Researcher: The target is a glycosyltransferase family 9 protein from Xanthomonadaceae: MIFDLRGGHLGDVMLAMPAMRVGDGVIVAEQHRIPGLDVTWLDAGKGVQSRHAPGLHMTKAWTLAVGREPIKHRLLPRERKLLLVIAPDVDAKERQWDKWGALRNALPGAVWITGRVSRRMWMWVLNAAHTVICPDTGTAHMADALGARVIGLYGRTFQQYAPTWDSSHCIARDRVTDICVEDVLERLHV

The starting binder is a nanobody, numbered sequentially along its chain: EVQLLESGGGLVQPGGSLRLSCAASGRTISDGFLAWFRQAPGKERELVSEIYSGVPPDYADSVKGRFTISRDNSKNTLYLQMNSLKPEDTAVYYCNAVYLARNVILEYWGQGTLVTVSS

A model of the two together, with the target as the first chain:
Amino acid sequence: MIFDLRGGHLGDVMLAMPAMRVGDGVIVAEQHRIPGLDVTWLDAGKGVQSRHAPGLHMTKAWTLAVGREPIKHRLLPRERKLLLVIAPDVDAKERQWDKWGALRNALPGAVWITGRVSRRMWMWVLNAAHTVICPDTGTAHMADALGARVIGLYGRTFQQYAPTWDSSHCIARDRVTDICVEDVLERLHV
Amino acid sequence: EVQLLESGGGLVQPGGSLRLSCAASGRTISDGFLAWFRQAPGKERELVSEIYSGVPPDYADSVKGRFTISRDNSKNTLYLQMNSLKPEDTAVYYCNAVYLARNVILEYWGQGTLVTVSS
Repeated sequence: MIFDLRGGHLGDVMLAMPAMRVGDGVIVAEQHRIPGLDVTWLDAGKGVQSRHAPGLHMTKAWTLAVGREPIKHRLLPRERKLLLVIAPDVDAKERQWDKWGALRNALPGAVWITGRVSRRMWMWVLNAAHTVICPDTGTAHMADALGARVIGLYGRTFQQYAPTWDSSHCIARDRVTDICVEDVLERLHV
Repeated sequence: EVQLLESGGGLVQPGGSLRLSCAASGRTISDGFLAWFRQAPGKERELVSEIYSGVPPDYADSVKGRFTISRDNSKNTLYLQMNSLKPEDTAVYYCNAVYLARNVILEYWGQGTLVTVSS
């Protein structure tokens, strides 16, 4: 099976991944390829595309498109879950949360991932996290795939882009900026 | 306290080889995310190679096929084998180790070792 993810980002690849099998092909830009996933990465070709619709989760869209049940891939060896991680970075303005400073003041013991880290360092840190607080980004999907509790901060896109395996700790509002710090703290049971 | 001590730098002709060593004390290197960085005069420090347990090593495109990162856990030492050296490999090379503890990330750097590739 060849998955056509041209124009997609890492989060799109992560959402399609449960429909993938060993030896499948994936067409996507190099910066969105996942280390440790046993697929053939392709620059070009013909592949399956998924449908996009309101209320349709993107993993479901892919599993329907290829006629498969979703599976969980092991990307890294299991590790001790030592960290509370906060990863605030997101490019899209509508996904940006404005209360990260107040959250930092409320959680002085958290580890923050900001700025540039290698893909491998980022995955390694997330694999050691018991909890990850992040926007609707590839971080939410990677943390979910690695077995962390994800407190994802979502706007209207939650039904389409929620973590595939455990979305029960995420917060969804009409706008991301409607989420307050107390909403996040309640999910932590602080 | 963790200390990282690089050695093995020097002057070498183009096409030559060097092996860099980074001896660690205070923590076992097998528990860490380990890397080599380099900094040429007037340039920003750049990642050369990285390694951690459970995955294959990674390399900057400019050194793929020429450089090999490895470690010897019994000697608590990280290595960089540098083959087919070019003048653009001239830089100070730094050992880097990152460790995880409960709710903290700990980062350590060596002092660096100079590699000069010139005829």

Where do they meet?

Modeller: Around the target helix carrying Arg120, Met121, Trp124 and Val125. The binder's Phe33, in CDR1, lies against the first three. CDR2 surrounds target Arg120, while CDR3 runs from the helix to the target's Leu82, Leu83 and Val111. All structures here, and all verdicts on binding, are computed rather than measured.

Researcher: What does the first trial, V55W+L100S, do?

Modeller: It is predicted to bind far more weakly. In CDR2, Trp55 reaches target Pro35, Met123 and the Leu75 backbone, but in CDR3 the small, polar Ser100 gives up target Leu83. The binder shifts, so the added contacts may come at the expense of overall fit.

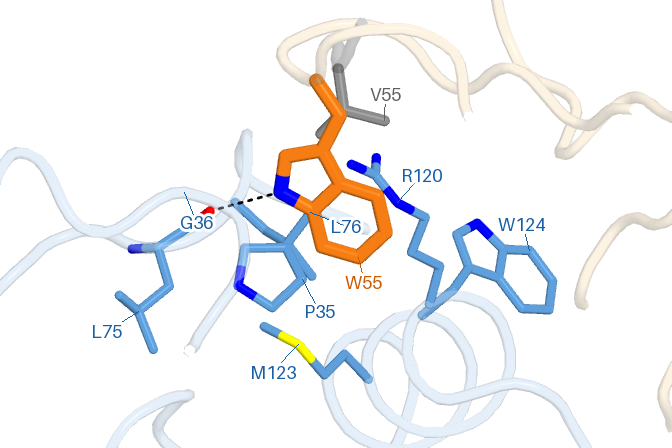
V55W near target Pro35, Leu76 and Met123, with the old side chain gray, the new one orange and target residues blue. Throughout, dashed lines are the polar contacts of just the one model drawn; the text follows the consensus of the predictions, so the two can differ.

Researcher: And F33L+Y52R?

Modeller: Predicted binding is much worse, and the binder cannot be placed reliably. Both original rings touch target Arg120 and Trp124. Removing them while bringing a positive charge near that arginine plausibly undermines the fit.

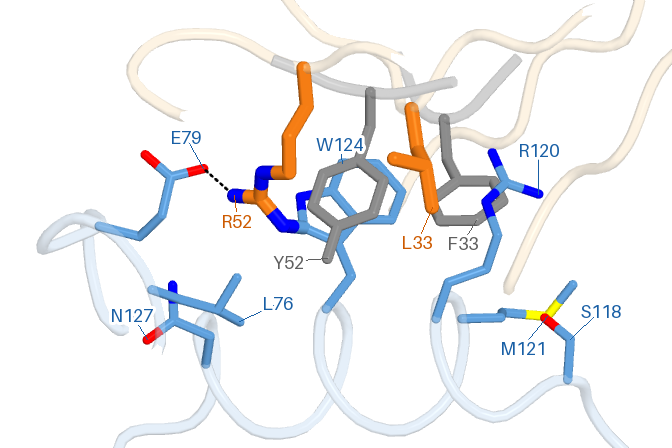
F33L+Y52R with target Arg120, Met121 and Trp124.

Researcher: What about Y52V+D58Y?

Modeller: This is predicted to bind more tightly and becomes the running best. In CDR2, Val52 keeps only the tyrosine's contact with target Trp124, and Tyr58 rests against target Arg120 without the aspartate's salt bridge. The binder's Val55 also settles against Arg120. Perhaps a smaller residue 52 lets the loop sit closer, but neither replacement is isolated.

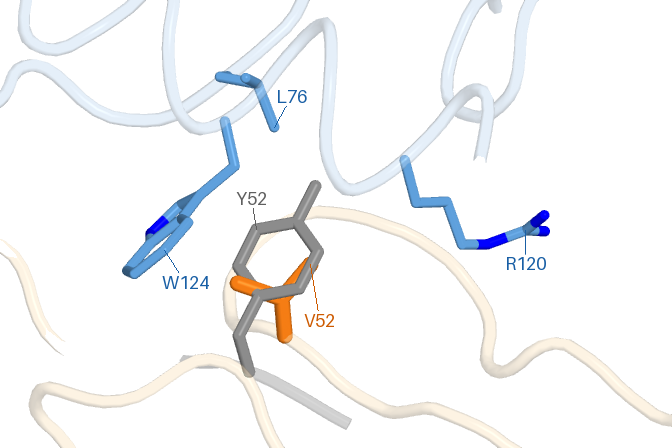
Y52V with target Leu76, Arg120 and Trp124.

Researcher: Building on that, P56R+I105F?

Modeller: The variant is expected to bind far worse, with no dependable placement. The binder's Pro56 offers a backbone hydrogen bond to target Arg120, and Ile105 fits against target Val111 and Val125. Arginine may loosen CDR2 and repel Arg120, while phenylalanine may crowd the valines.

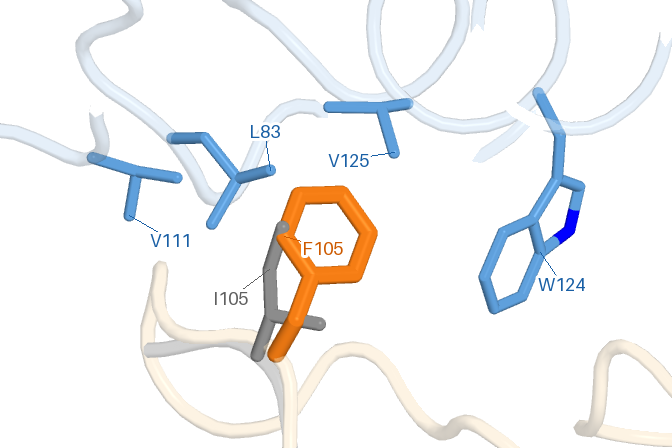
I105F laid onto the earlier design's pose, with target Val111 and Val125.

Researcher: How does V55L+Y58D fare?

Modeller: Tighter binding is predicted, so this is now the running best, with Val52 retained. The binder's Asp58 restores the salt bridge to target Arg120. Leu55 meets the same target residues as valine, Pro35, Leu76 and Arg120, perhaps filling the space better. CDR3 also moves a backbone hydrogen bond from target Leu82 to Lys81.

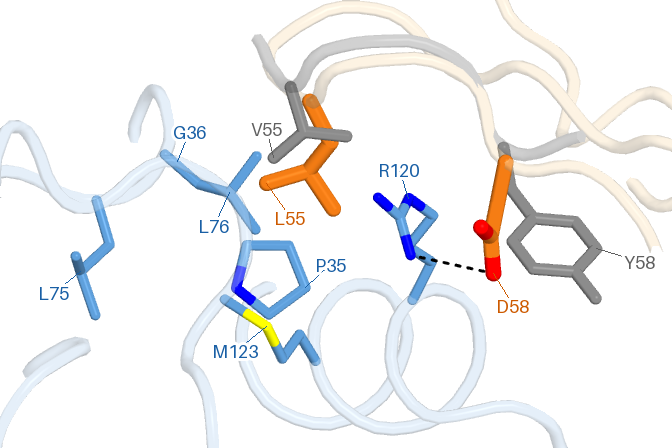
V55L+Y58D with target Pro35, Leu76 and Arg120.

Researcher: What happens with F33T+Y99L?

Modeller: It is predicted to bind much more weakly. The binder's Thr33 still meets target Met121 and Trp124 but falls short of Arg120. Residue 99 only grazes Trp124 either way, which makes the missing phenylalanine ring the likelier cause.

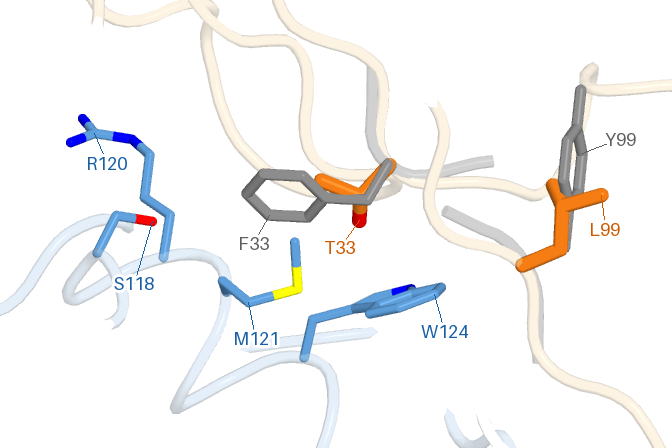
F33T+Y99L with target Arg120, Met121 and Trp124.

Researcher: And S53R+L100I+R102T+V104A?

Modeller: This combination is predicted to bind better, and all four replacements join the running best. The binder's Arg53 forms a salt bridge with target Glu79, which serine did not offer. Ile100 trades target Lys81 for the nonpolar Leu83 while keeping Leu82, Trp124 and Ala128, and Asn103 regains its backbone bond to target Leu82. Binder residues 102 and 104 remain peripheral. The credit cannot be divided.

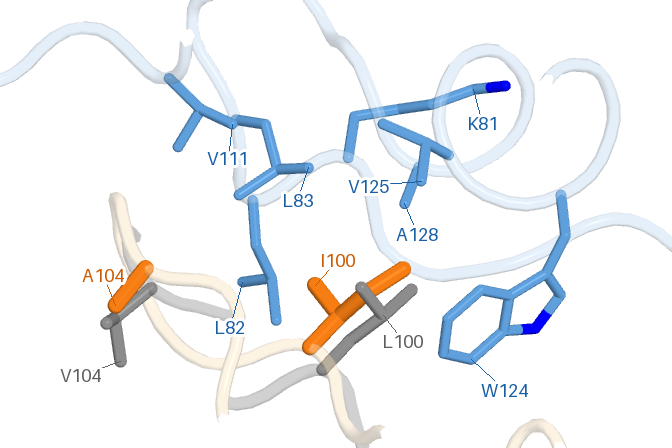
L100I and V104A with target Leu82, Leu83, Val111 and Trp124.

Researcher: What of V52F+R53G+L55V+A101E?

Modeller: The prediction is for far weaker binding. The binder's Phe52 adds contacts with target Leu76 and Arg120, but Gly53 loses the Glu79 salt bridge and Val55 lets go of target Pro35 and Leu76. Glu101 stays marginal. The ring apparently cannot offset those losses.

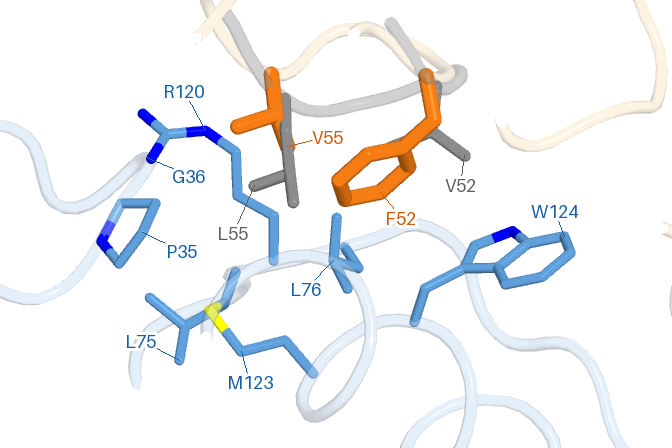
L55V and V52F with target Pro35, Leu76, Arg120 and Trp124.

Researcher: How about G32E+L55F?

Modeller: This pair is expected to bind much worse. The binder's Phe55 extends to target Met123, while Glu32, like glycine, only brushes Trp124. Elsewhere, Arg53 parts from target Glu79 and Ile100 from target Leu83. Either larger side chain might be nudging the loops out of place.

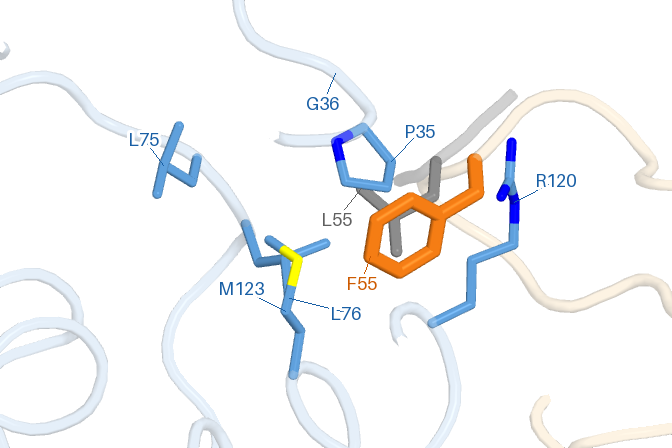
L55F with target Pro35, Leu76, Arg120 and Met123.

Researcher: And V52F+D58Q?

Modeller: Predicted binding is far weaker. The binder's neutral Gln58 touches target Arg120 without a salt bridge. Phe52 meets only target Trp124, as valine does, and Leu55 loses target Leu76. Since an earlier improvement also gave up this bridge, crowding at 52 may contribute.

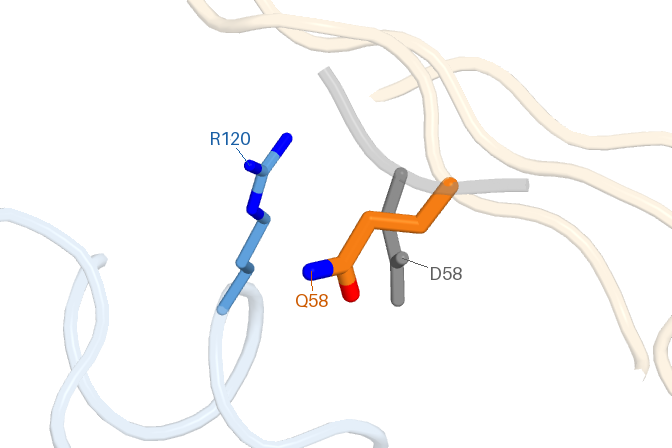
D58Q with target Arg120.

Researcher: What does E50D+R53H+P57R+A101P do?

Modeller: It is predicted to bind worse. The binder's shorter Asp50 exchanges a hydrogen bond to target Ser118 for a salt bridge with Arg120, while His53 loses the bridge to target Glu79. Arg57 and Pro101 make little contact, and Ile100 slips off target Leu83. The new charge pair seems insufficient compensation.

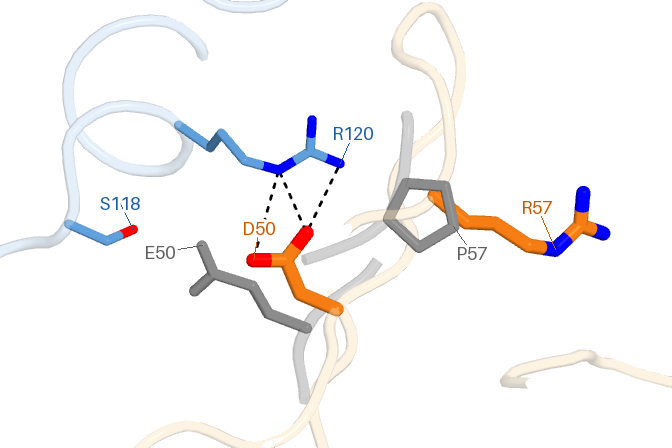
E50D and P57R with target Ser118 and Arg120.

Researcher: What about F33W+N103I?

Modeller: Much weaker binding is predicted. The binder's Trp33 keeps phenylalanine's partners, but Ile103 lacks the backbone hydrogen bond to target Leu82, and Glu50 loses target Ser118. A side chain can influence backbone bonding through loop shape, so isoleucine may distort CDR3, though the larger ring could also matter.

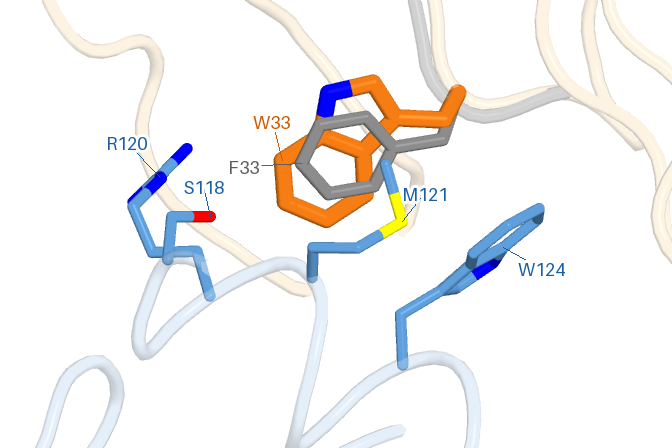
F33W with target Ser118, Arg120, Met121 and Trp124.

Researcher: And G54R+I105V?

Modeller: That is predicted to bind far worse, and its position on the target is uncertain. The binder's Gly54 skims the target loop from Leu75 to Pro77, where arginine may not fit. Shortening Ile105 could also weaken its hold on target Val111 and Val125.

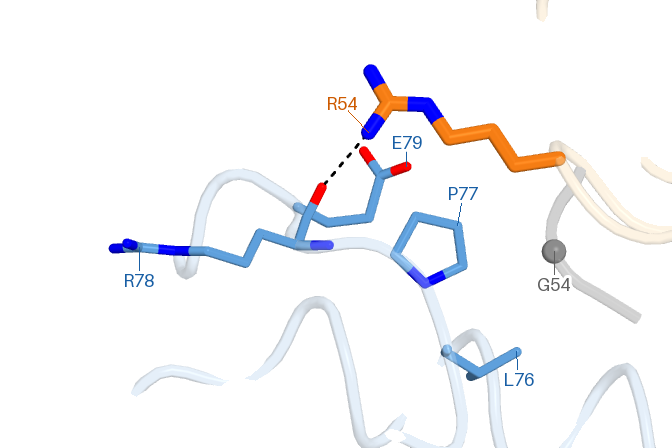
G54R with target Leu76, Pro77, Arg78 and Glu79.

Researcher: What if it is G54R+I105T?

Modeller: This is also expected to bind much more weakly. The binder docks differently, with Arg54 finding no lasting partner and Thr105 hydrogen bonding to target Trp112 and Thr114 instead of covering the valines. The shared arginine is suspect, but both trials also remove Ile105.

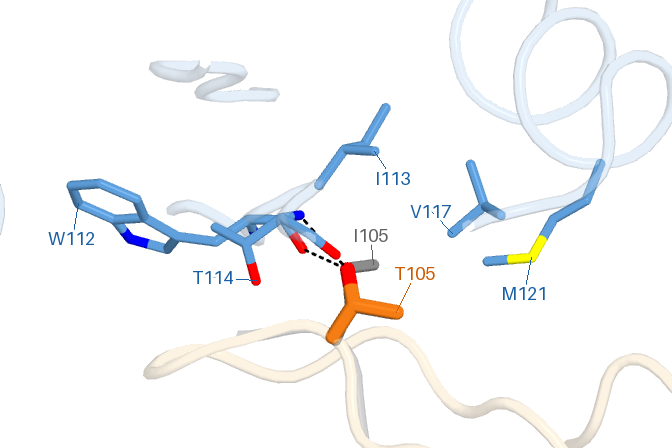
I105T, with the old binder laid onto the new pose, near target Trp112 and Thr114.

Researcher: How does G54A+L55S compare?

Modeller: It is predicted to bind far more weakly. The binder shifts, bringing Ala54 and Ser55 to target Trp124, and both Phe33 and Pro56 lose target Arg120. Serine probably cannot replace leucine's nonpolar contact with target Pro35 and Leu76, and the turn may need glycine's flexibility.

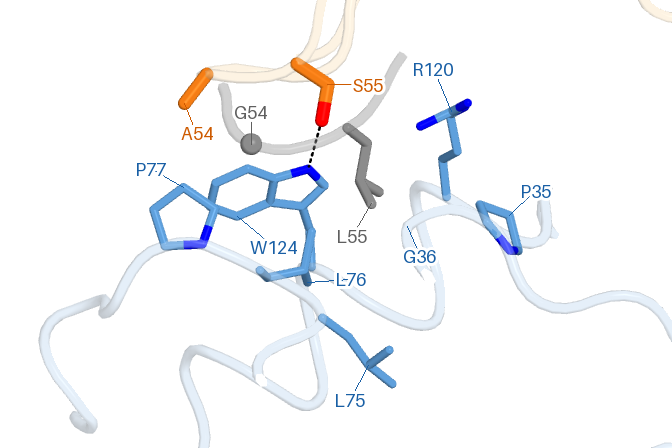
L55S and G54A with target Pro35, Leu76, Arg120 and Trp124.

Researcher: And F33H+I105V?

Modeller: Binding is predicted to be worse. The binder's His33 misses target Arg120, and Val105 keeps target Val111 but trades Val125 for Leu82. The Glu79 salt bridge also disappears. Both smaller side chains appear to cover the target helix less fully.

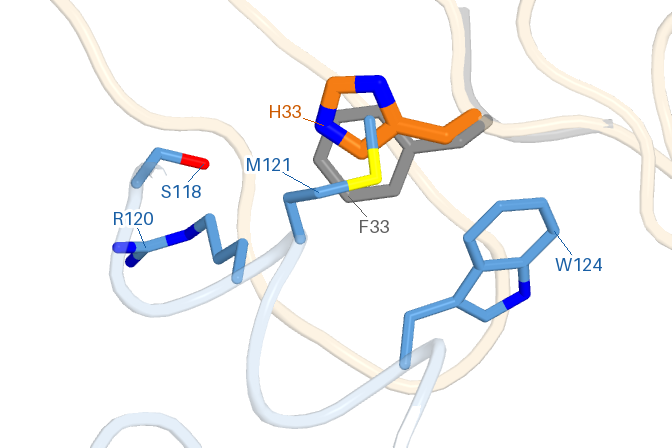
F33H with target Arg120, Met121 and Trp124.

Researcher: What about F33P+R53H+V98Y+I100L?

Modeller: The variant is expected to bind more weakly. The binder's Pro33 loses target Arg120, His53 loses target Glu79, and Leu100 leaves target Leu83 while gaining Glu79 and Lys81. Tyr98 finds only valine's partners, target Met121 and Trp124, so its bulk seems to repay little.

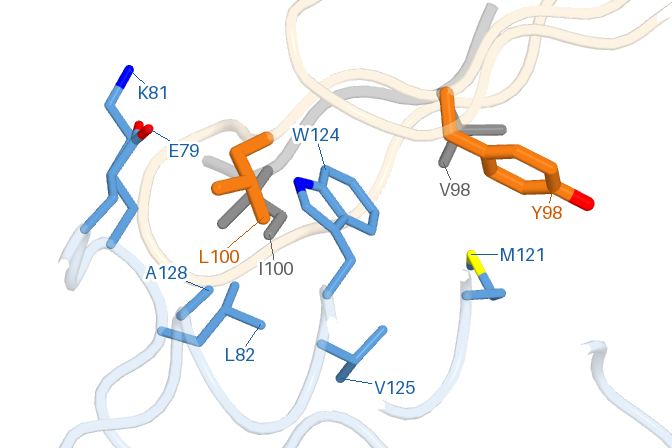
I100L and V98Y with target Lys81, Leu82, Met121 and Trp124.

Researcher: And F33I+L55Y?

Modeller: It is predicted to bind much worse. The binder's Tyr55 adds target Gly36 and Met123, but Ile33 misses target Arg120, Val98 leaves target Trp124 and Ile100 leaves target Leu83. As with the other rings at 55, wider local contact accompanies losses in CDR3, suggesting a poorer overall fit.

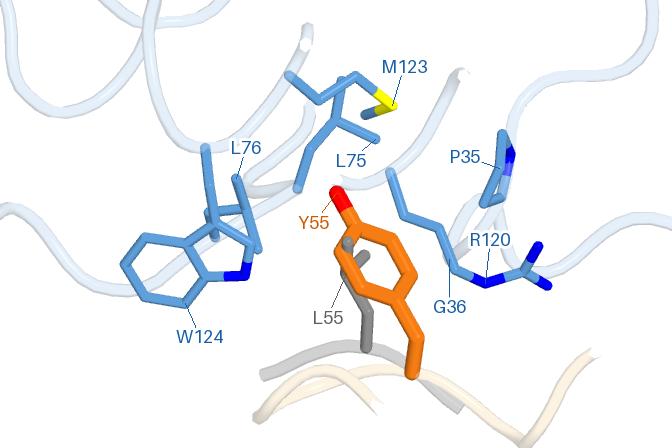
L55Y with target Pro35, Gly36, Leu76 and Met123.

Researcher: Which design is best overall?

Modeller: The one carrying Y52V+S53R+V55L+L100I+R102T+V104A, which has a confidently modelled interface and is predicted to bind far more tightly than the start: EVQLLESGGGLVQPGGSLRLSCAASGRTISDGFLAWFRQAPGKERELVSEIVRGLPPDYADSVKGRFTISRDNSKNTLYLQMNSLKPEDTAVYYCNAVYIATNAILEYWGQGTLVTVSS

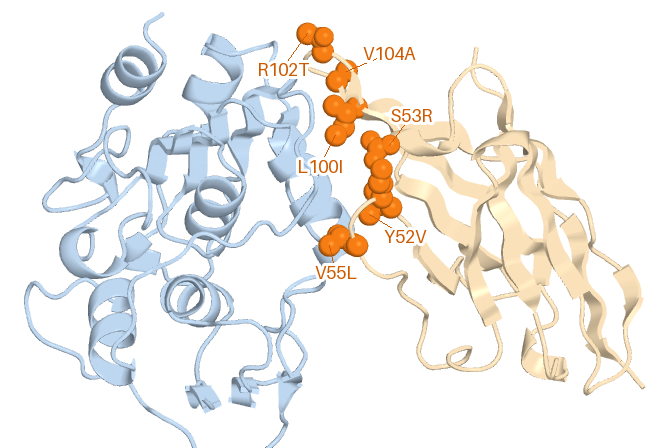
The final complex, with the target pale blue, the binder pale orange and side chains that differ from the start as orange spheres.

Researcher: So what does this target want from a binder?

Modeller: The predictions favor nonpolar cover for its helix, with charged partners nearby. The binder's Phe33 spans target Arg120, Met121 and Trp124, and Val52 and Val98 flank that tryptophan. Medium aliphatic side chains suit the neighboring patches: Leu55 against target Pro35 and Leu76, Ile100 against Leu82, Leu83 and Ala128, and Ile105 against Val111 and Val125.

Among polar contacts, they favor the binder's Asp58 and Pro56 backbone at target Arg120, Glu50 at target Ser118, Arg53 at target Glu79, and the Asn103 backbone at target Leu82.

They disfavor replacing the binder's Phe33, Gly54 or Ile105, putting rings at 52 or 55, and putting serine at 55 or 100. Because every trial combines replacements, these preferences are inferences from recurring patterns and contacts.